Target, a segment of bacterial polyribonucleotide nucleotidyltransferase: MIEIQDDGSVTISCVSNEGAQAAKAKIEAITAEVEVGKVYDGTVVRLLDFGAIVNIMPGRDGLLHVSQIANERVNNVADYVKEGQAVRVKVLETDERGKIRLSMKALLEQQNAG

Starting antibody Fv: VH: QVQLQESGPGLVKPSETLSLTCTVSGGSISSGSKWWGWIRQPPGKGLEWIGSILVGGSTDYNPSLKSRVTISVDTSKNQFSLKMNSMTAADTAVYYCARKASLEDLGGGGSVAGAFGYWGQGTLVTVSS VL: QSALTQPPSVSGAPGQRVAISCTGSSANISKYDPVHWYQQLPRTAPKLLIYGDSNRPSGVPDRFSGSQSGTSASLVITGLQPEDEADYFCQSVDLREAALVFGTGTKVTVL

A model of the two together, with the target as the first chain:
């Protein structure tokens, strides 16, 4: 059971340790802020002409712009990613309204620099 | 040379459904995994993206219009189409079909994401009682 | 309403320089989101004029140039010619809406 107090604190009540850990993980995912520079395991939700929408946390989608997919020219997004595909993405920036810019390319450059 | 031509009624009554077709010639709508789009322009005003379709893949819509728009493809006729429900006078516009720009066609570097390189000539749709 | 704002009109004499601003926000103009520009001659469809902030398609004169800085983009026409009289629109991606957006449009008048 998850309960939100008047002061904004959250109480977790479970009958088992495994249940308590699962509930805690869900609360942390809901309340976590997206961090610039952090790498996430995301799922491609939708293809666009200019990129893909990638879910990186519950309720948190970002845009993977086509220029950020690979170290080469990407003419068509569908040639590189598919709906439902698991991808690793780095957060390049967020805006004041919580929009998230993502990159696969940044991880490839990180590997090559290594 | 890819060419696009819009066809459909020029007059639609309020609350009825607009149905437009874009006929593609000089190339196959199925080749090259290209996005095909619809854009409209009210008389004397700016452009509004309606939506785009990737043949055999996703369809993407302007969220402000998504509840009443459907874009579809008929590959046997080399055509794609727009249906827009619940038309009002505010929907009076020139409607354009278009194809995504390609770096191969433009010859340069940089990004063409979201750009349209080929446009039909447009068809005026008037919504009037 | 478009999230990309352009001046309604600009004018210049032949040979002069005019600049058209395209003002957005961090959601639709940044170093990661290209801005494209279209020229629309009277009673014609738009034509792609500048793509990826500053690239000219083949056949576009070098008197047209584009740039992007911060949350704004600019189209500059140098050596203004009578045939440049047209409407000009910027375009980008709105990350919040996951949508393509066009600017409000600018009419260029050659005096």

The site comprised strands bearing Arg46 to Leu48, Leu63, His65, Glu93 to Asp95 and Lys99 to Arg101, helical Val66 and Ser67, and loops bearing Asp49, Phe50, Arg73, Asn75, Glu83 and Arg97. Antibody residues carry the prefix H: (heavy chain) or L: (light chain) and are numbered sequentially along each chain; unprefixed residues are the target's. All structures and binding effects described here were computed, not measured. Each variant was made from, and compared with, the best design so far.

Variant 1 introduced L:Arg96Phe/L:Leu100Lys into CDR-L3 of the starting design, which had no reliable pose from which to assign contacts. Predicted affinity was higher, and both mutations were kept. L:Phe96 lay against Glu93, Thr94, Asp95, Lys99 and Arg101, while L:Lys100 formed a salt bridge with Asp49 and packed against Phe50. Removing a positive charge near basic residues and adding one beside an acid may both have helped.

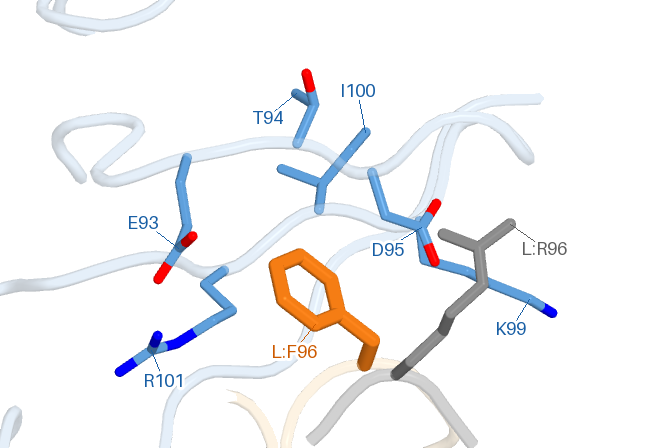
L:Arg96Phe near Glu93 to Asp95 and Lys99 to Arg101, with the old side chain gray, the new one orange and target residues blue. Only one of the repeated predictions is pictured each time, with dashes for its possible hydrogen bonds; the text follows the consensus of the predictions, so the two can differ.

In variant 2, L:Leu95Val/L:Phe96Pro replaced a leucine touching Leu63, His65 and Arg101 together with the neighboring phenylalanine. Predicted affinity was essentially unchanged, and the pair was not retained. L:Val95 reached Leu63 and Lys99, L:Pro96 reached only Lys99, and L:Glu97 lost its salt bridge with Arg97. New contacts from L:Ser26 and L:Tyr32 may have compensated.

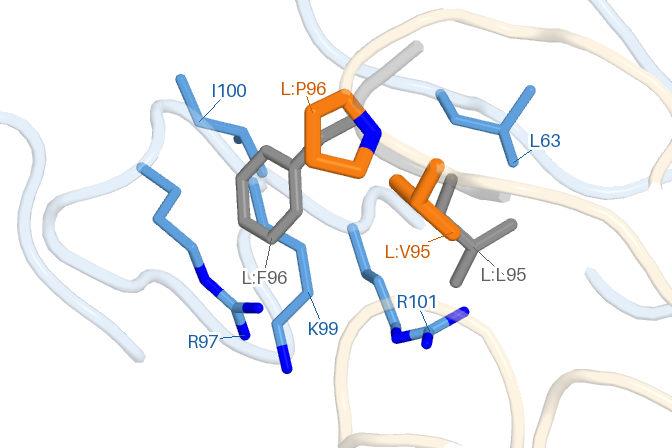
L:Leu95Val/L:Phe96Pro with Leu63, Arg97, Lys99 and Arg101.

Variant 3, H:Lys100Tyr/L:Leu95Ile, altered the same leucine and a CDR-H3 lysine lying against Asp49. It gave a predicted loss and was discarded. H:Tyr100 hydrogen-bonded to Asp49, but L:Ile95 exchanged His65 for Lys99, L:Phe96 left Glu93 and Thr94, and H:Ser58 lost a hydrogen bond to the Leu47 backbone. Either the missing positive charge or the shifted packing could have been responsible.

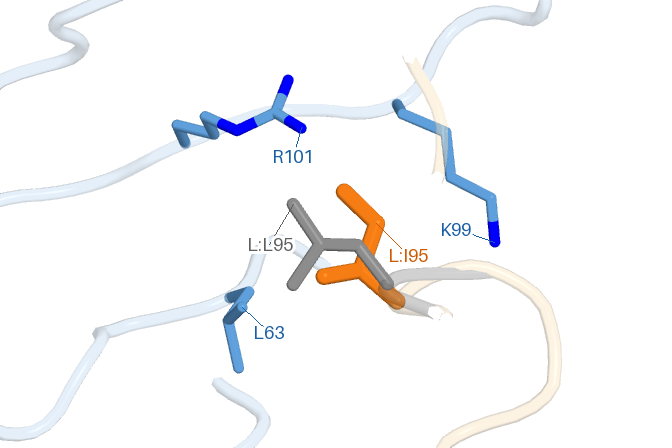
L:Leu95Ile with Leu63, Lys99 and Arg101.

Variant 4 carried H:Asp60Ser/L:Val93Tyr. The CDR-H2 aspartate had paired with Arg46 and packed against Leu48, and the CDR-L3 valine had contacted Phe50. Predicted affinity was lower, so neither change was kept. H:Ser60 only grazed Leu48. L:Tyr93 extended to Leu63 and His65, while L:Leu95 lost His65, suggesting that the larger ring displaced its neighbor. That effect could not be separated from the missing salt bridge.

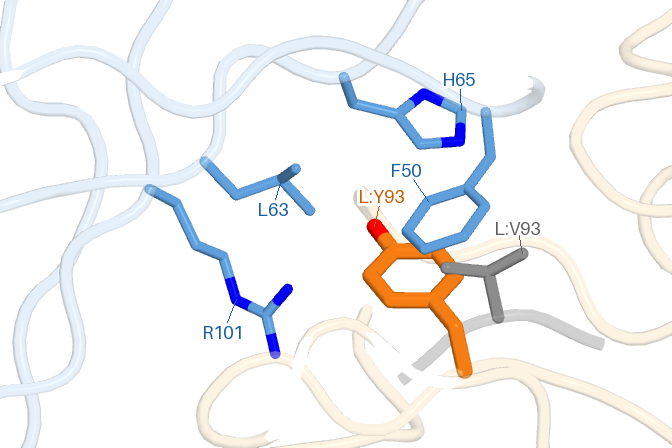
L:Val93Tyr with Phe50, Leu63, His65 and Arg101.

Variant 5, L:Val93Leu/L:Phe96Tyr, enlarged the valine beside Phe50 and added a hydroxyl to the ring on the Glu93 to Arg101 patch. The predicted effect was neutral, and the best design so far stood. L:Leu93 still contacted Phe50. L:Tyr96 hydrogen-bonded to Asp95 and lay against Arg97 and Lys99, but the L:Glu97 salt bridge disappeared, so gains and losses may have canceled.

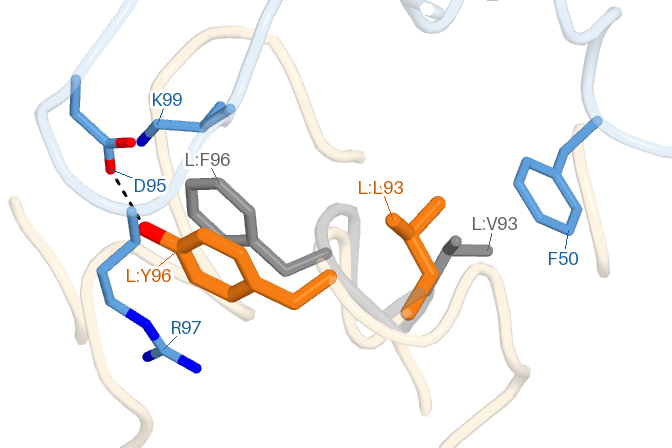
L:Val93Leu/L:Phe96Tyr with Phe50, Asp95, Arg97 and Lys99.

Variant 6, H:Gly114Ser, changed a CDR-H3 glycine in marginal contact with Asp49 and Phe50. Predicted affinity stayed about level, and glycine was retained. The serine packed against Phe50, so a small side chain apparently fitted without adding much.

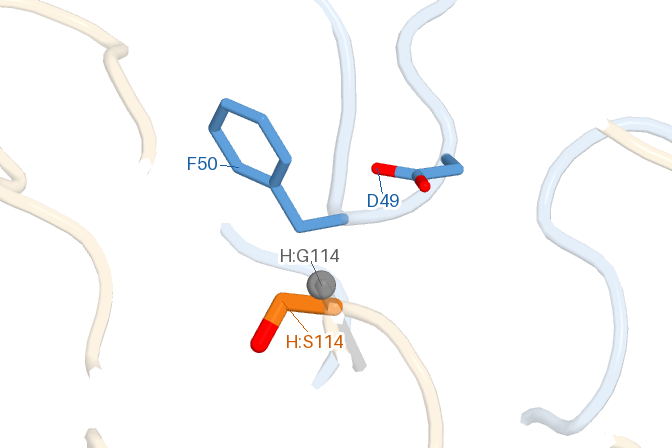
H:Gly114Ser with Asp49 and Phe50.

Variant 7 combined H:Trp35Phe/H:Gly109Asp. The CDR-H1 tryptophan had covered Leu47, Leu48 and Asp49, and the CDR-H3 glycine had just reached Arg73. The result was a predicted gain, and both mutations were carried forward. H:Phe35 preserved the tryptophan's contacts, H:Asp109 made a backbone hydrogen bond with Arg73, and H:Ser58 gained one with Glu83. A more compact ring and an acid near arginine were both plausible contributors.

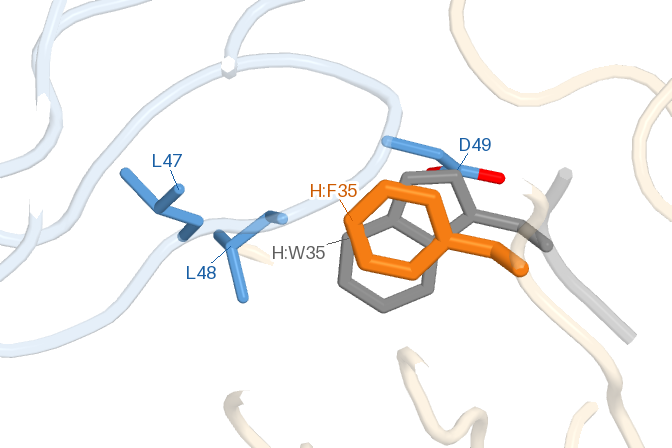
H:Trp35Phe with Leu47, Leu48 and Asp49.

In variant 8, L:Glu97Met replaced the glutamate paired with Arg97. This mutation was expected to reduce affinity and was dropped. Methionine found no stable partner, and L:Tyr32, L:Leu95 and L:Phe96 lost contacts with Ser67, His65 and Glu93, respectively. Since variants 2 and 5 had tolerated losing the salt bridge, the cost probably also reflected the missing charge or this wider loosening.

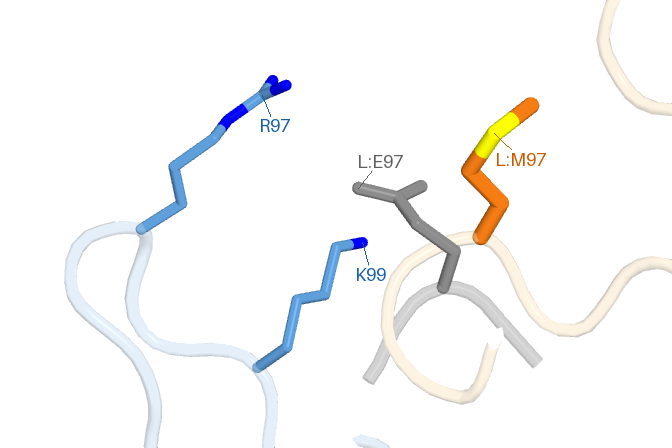
L:Glu97Met with Arg97 and Lys99.

Variant 9, H:Gly114Asn, returned to the glycine at the edge of Asp49 and Phe50. Predicted affinity fell, and glycine again remained. Asparagine packed against Phe50 as serine had, but H:Leu103 lost Asn75 and L:Phe96 lost Glu93 and Thr94. The larger side chain may have nudged the antibody out of position.

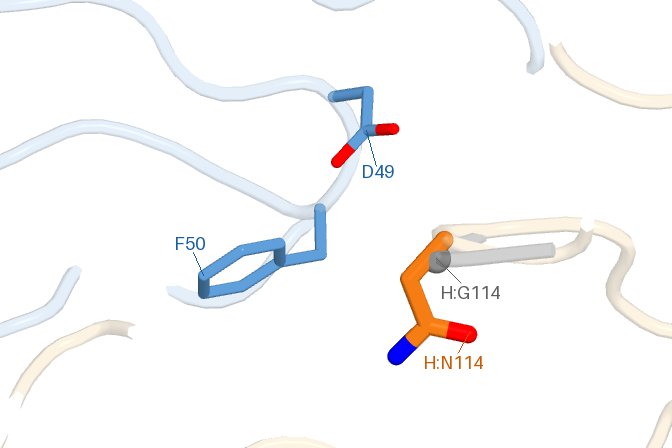
H:Gly114Asn with Asp49 and Phe50.

Variant 10, H:Thr59Ala/H:Asp60Ser, changed a threonine that brushed Arg46 and the aspartate that contacted Arg46 and Leu48. The pair was expected to enhance affinity and was adopted. H:Ala59 remained peripheral, while H:Ser60 hydrogen-bonded to Arg46 and kept Leu48, unlike in variant 4. H:Gly114 gained a backbone hydrogen bond to Asp49, although bonds from H:Ser58 to Leu47 and L:Tyr32 to His65 were lost. Smaller side chains may have let CDR-H2 settle better, with the benefit of serine depending on the surrounding sequence.

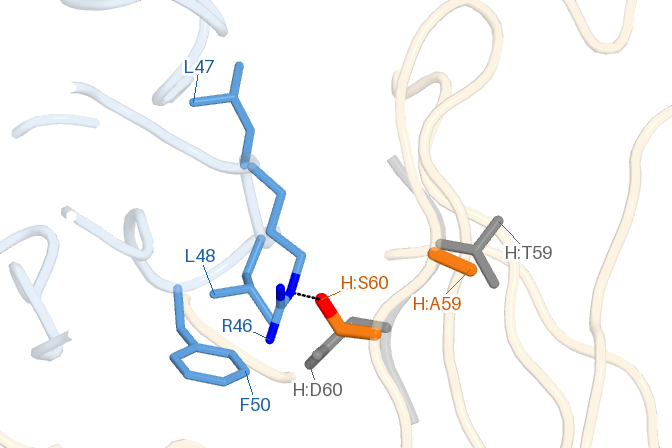
H:Thr59Ala/H:Asp60Ser with Arg46, Leu47, Leu48 and Phe50.

Variant 11, H:Phe35Leu/H:Leu54Ile, replaced the ring over Leu47 to Asp49 and a CDR-H2 leucine touching Leu47. A large predicted loss followed, and the variant was rejected. H:Leu35 reached only Asp49, and H:Ser60 lost Leu48. Although H:Ile54 contacted both target leucines, it apparently could not substitute for the flat aromatic surface.

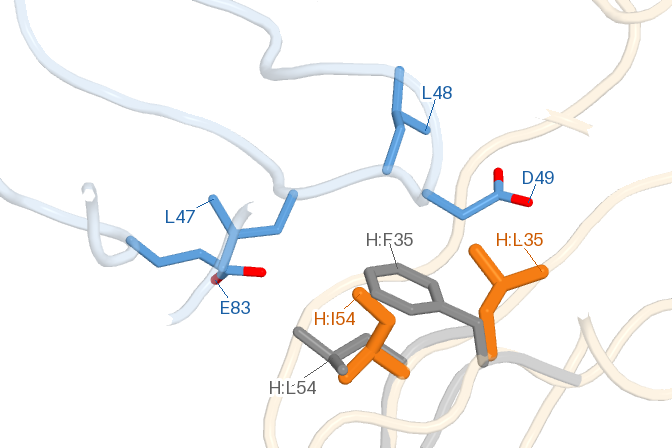
H:Phe35Leu/H:Leu54Ile with Leu47, Leu48, Asp49 and Glu83.

Variant 12, H:Phe35Ile/H:Ala59Asn, changed the same ring and the alanine at the margin of Arg46. Predicted affinity was much lower, and both were discarded. H:Ile35 retained only Asp49, H:Asn59 skimmed Leu48, H:Ser60 lost Arg46 and Leu48, and H:Ser58 lost its backbone bond with Glu83. Together, variants 11 and 12 suggested a need for an aromatic residue at H:35, though neither tested it alone.

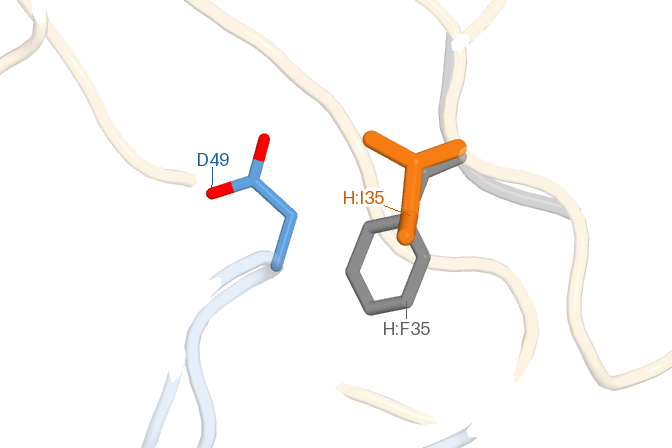
H:Phe35Ile with Asp49.

In variant 13, L:Tyr32Asp replaced a CDR-L1 tyrosine that only lightly touched His65 and Ser67. Predicted affinity rose, and this became the best design so far. The aspartate packed against Ser67 without forming a salt bridge. A short polar side chain may have suited this spot better than a poorly engaged ring, but the contacts offered only a partial explanation.

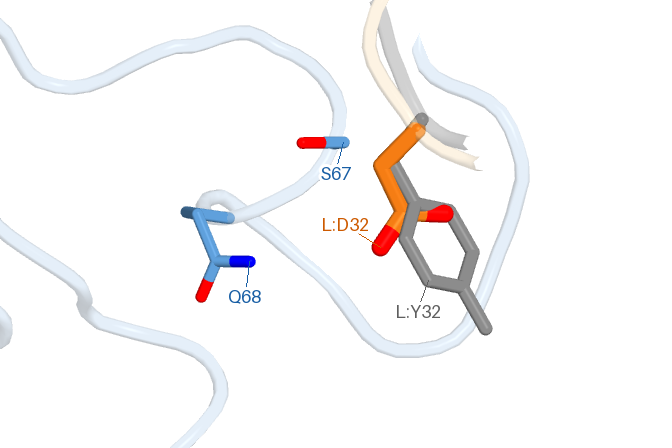
L:Tyr32Asp with Ser67 and Gln68.

Variant 14, H:Ala113Phe/L:Ala99Leu, enlarged a CDR-H3 alanine resting on Phe50 and a CDR-L3 alanine just within reach of it. The predicted loss was large, and both alanines were kept. H:Phe113 spread across Phe50, Val66, Val74 and Asn75, while L:Leu99 remained marginal. The added contacts did not explain the result; crowding around Phe50 was one possibility.

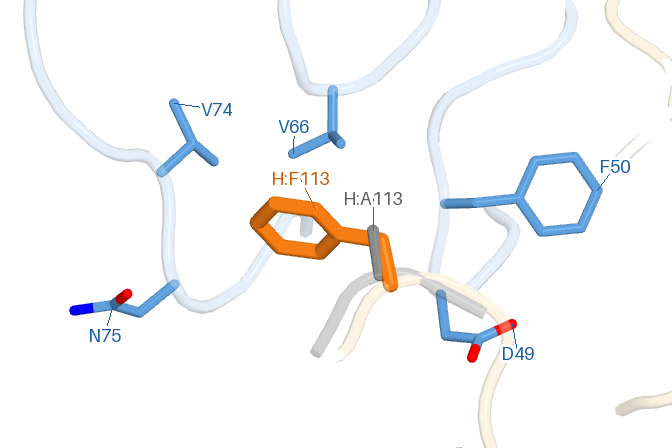
H:Ala113Phe with Asp49, Phe50, Val66, Val74 and Asn75.

Variant 15 carried H:Asp109Trp/L:Asp33His. By this stage H:Asp109 formed a salt bridge with Arg73, whereas L:Asp33 grazed His65. The combination was expected to reduce affinity and was set aside. H:Trp109 scarcely reached Arg73, and L:His33 packed against His65 while L:Asp32 lost Ser67. Removing two acids from near a largely basic surface probably outweighed the new packing.

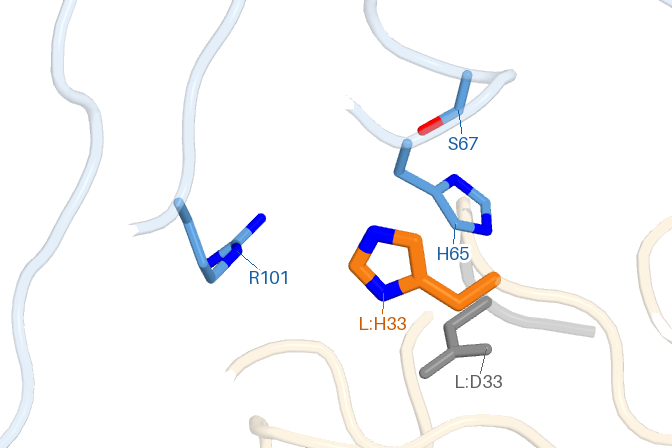
L:Asp33His with His65, Ser67 and Arg101.

Variant 16, H:Gly110Ala, added a methyl group to a CDR-H3 residue on the fringe of Arg73 and Asn75. No appreciable change in affinity was predicted, and it was not adopted. Alanine made only slight contact with Arg73, consistent with a peripheral position.

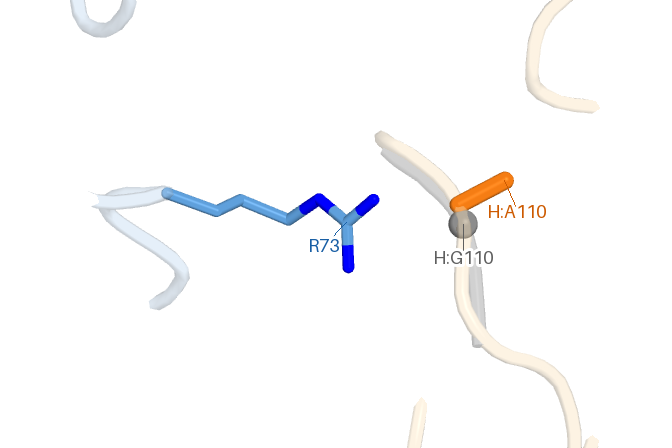
H:Gly110Ala with Arg73.

Variant 17, H:Gly57Asn/H:Ala115Ser, altered residues that brushed Glu83 and Asp49, respectively. Predicted affinity was similar, and the best design so far was retained. Both new side chains stayed marginal. Contacts gained between H:Ser33 and Asn76 and between H:Trp49 and Leu48 may have offset those lost between H:Leu54 and Leu47 and between H:Ser60 and Arg46.

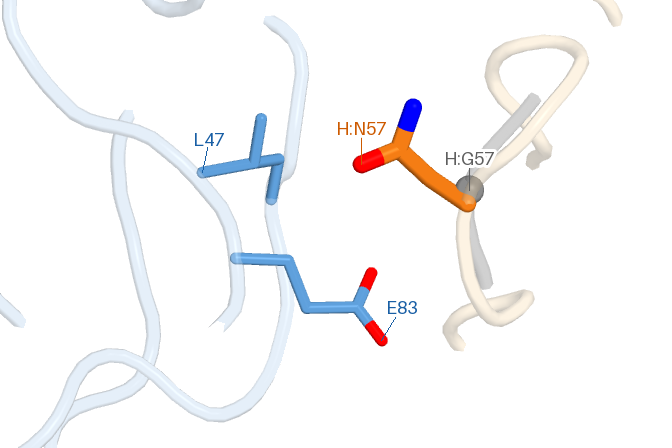
H:Gly57Asn with Leu47 and Glu83.

The best design overall was variant 13, which carried H:Trp35Phe/H:Thr59Ala/H:Asp60Ser/H:Gly109Asp and L:Tyr32Asp/L:Arg96Phe/L:Leu100Lys. Its interface was modeled with confidence, and its predicted affinity was far higher than that of the starting design.

Final antibody Fv: VH: QVQLQESGPGLVKPSETLSLTCTVSGGSISSGSKFWGWIRQPPGKGLEWIGSILVGGSASYNPSLKSRVTISVDTSKNQFSLKMNSMTAADTAVYYCARKASLEDLGGDGSVAGAFGYWGQGTLVTVSS VL: QSALTQPPSVSGAPGQRVAISCTGSSANISKDDPVHWYQQLPRTAPKLLIYGDSNRPSGVPDRFSGSQSGTSASLVITGLQPEDEADYFCQSVDLFEAAKVFGTGTKVTVL

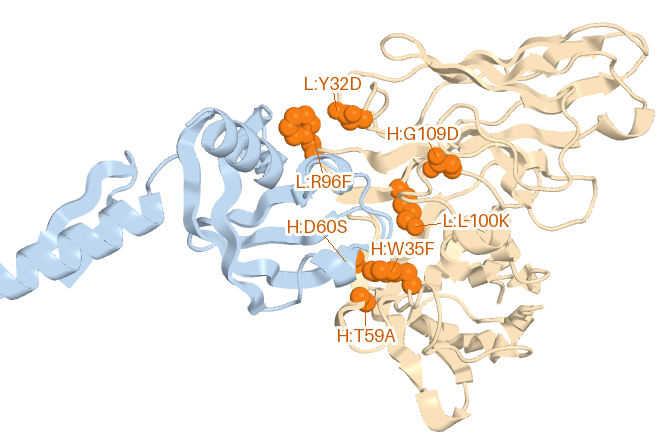
The final complex, with the target pale blue, the antibody pale orange and side chains that differ from the start as orange spheres.

Overall, the predictions favored an aromatic ring at H:35 over Leu47 to Asp49, supported by H:Leu54. On the light chain, L:Leu95 covered Leu63, His65 and Arg101, and L:Phe96 covered the Glu93 to Arg101 patch, although some substitutions there were tolerated. The preferred design placed complementary charges around this packing: lysines at L:100 and H:100 by Asp49, glutamate at L:97 by Arg97 and aspartate at H:109 by Arg73. Short polar residues suited the edges, with H:Ser58 at Glu83, H:Ser60 (alongside H:Ala59) at Arg46 and L:Asp32 at Ser67.

Around Phe50, the predictions favored modest side chains: valine or leucine at L:93, alanine at H:113 and L:99, and glycine or serine at H:114. They argued against aliphatic residues at H:35, added bulk near Phe50 and removal of the acids facing Arg73 and Arg97, though much of this evidence came from paired mutations.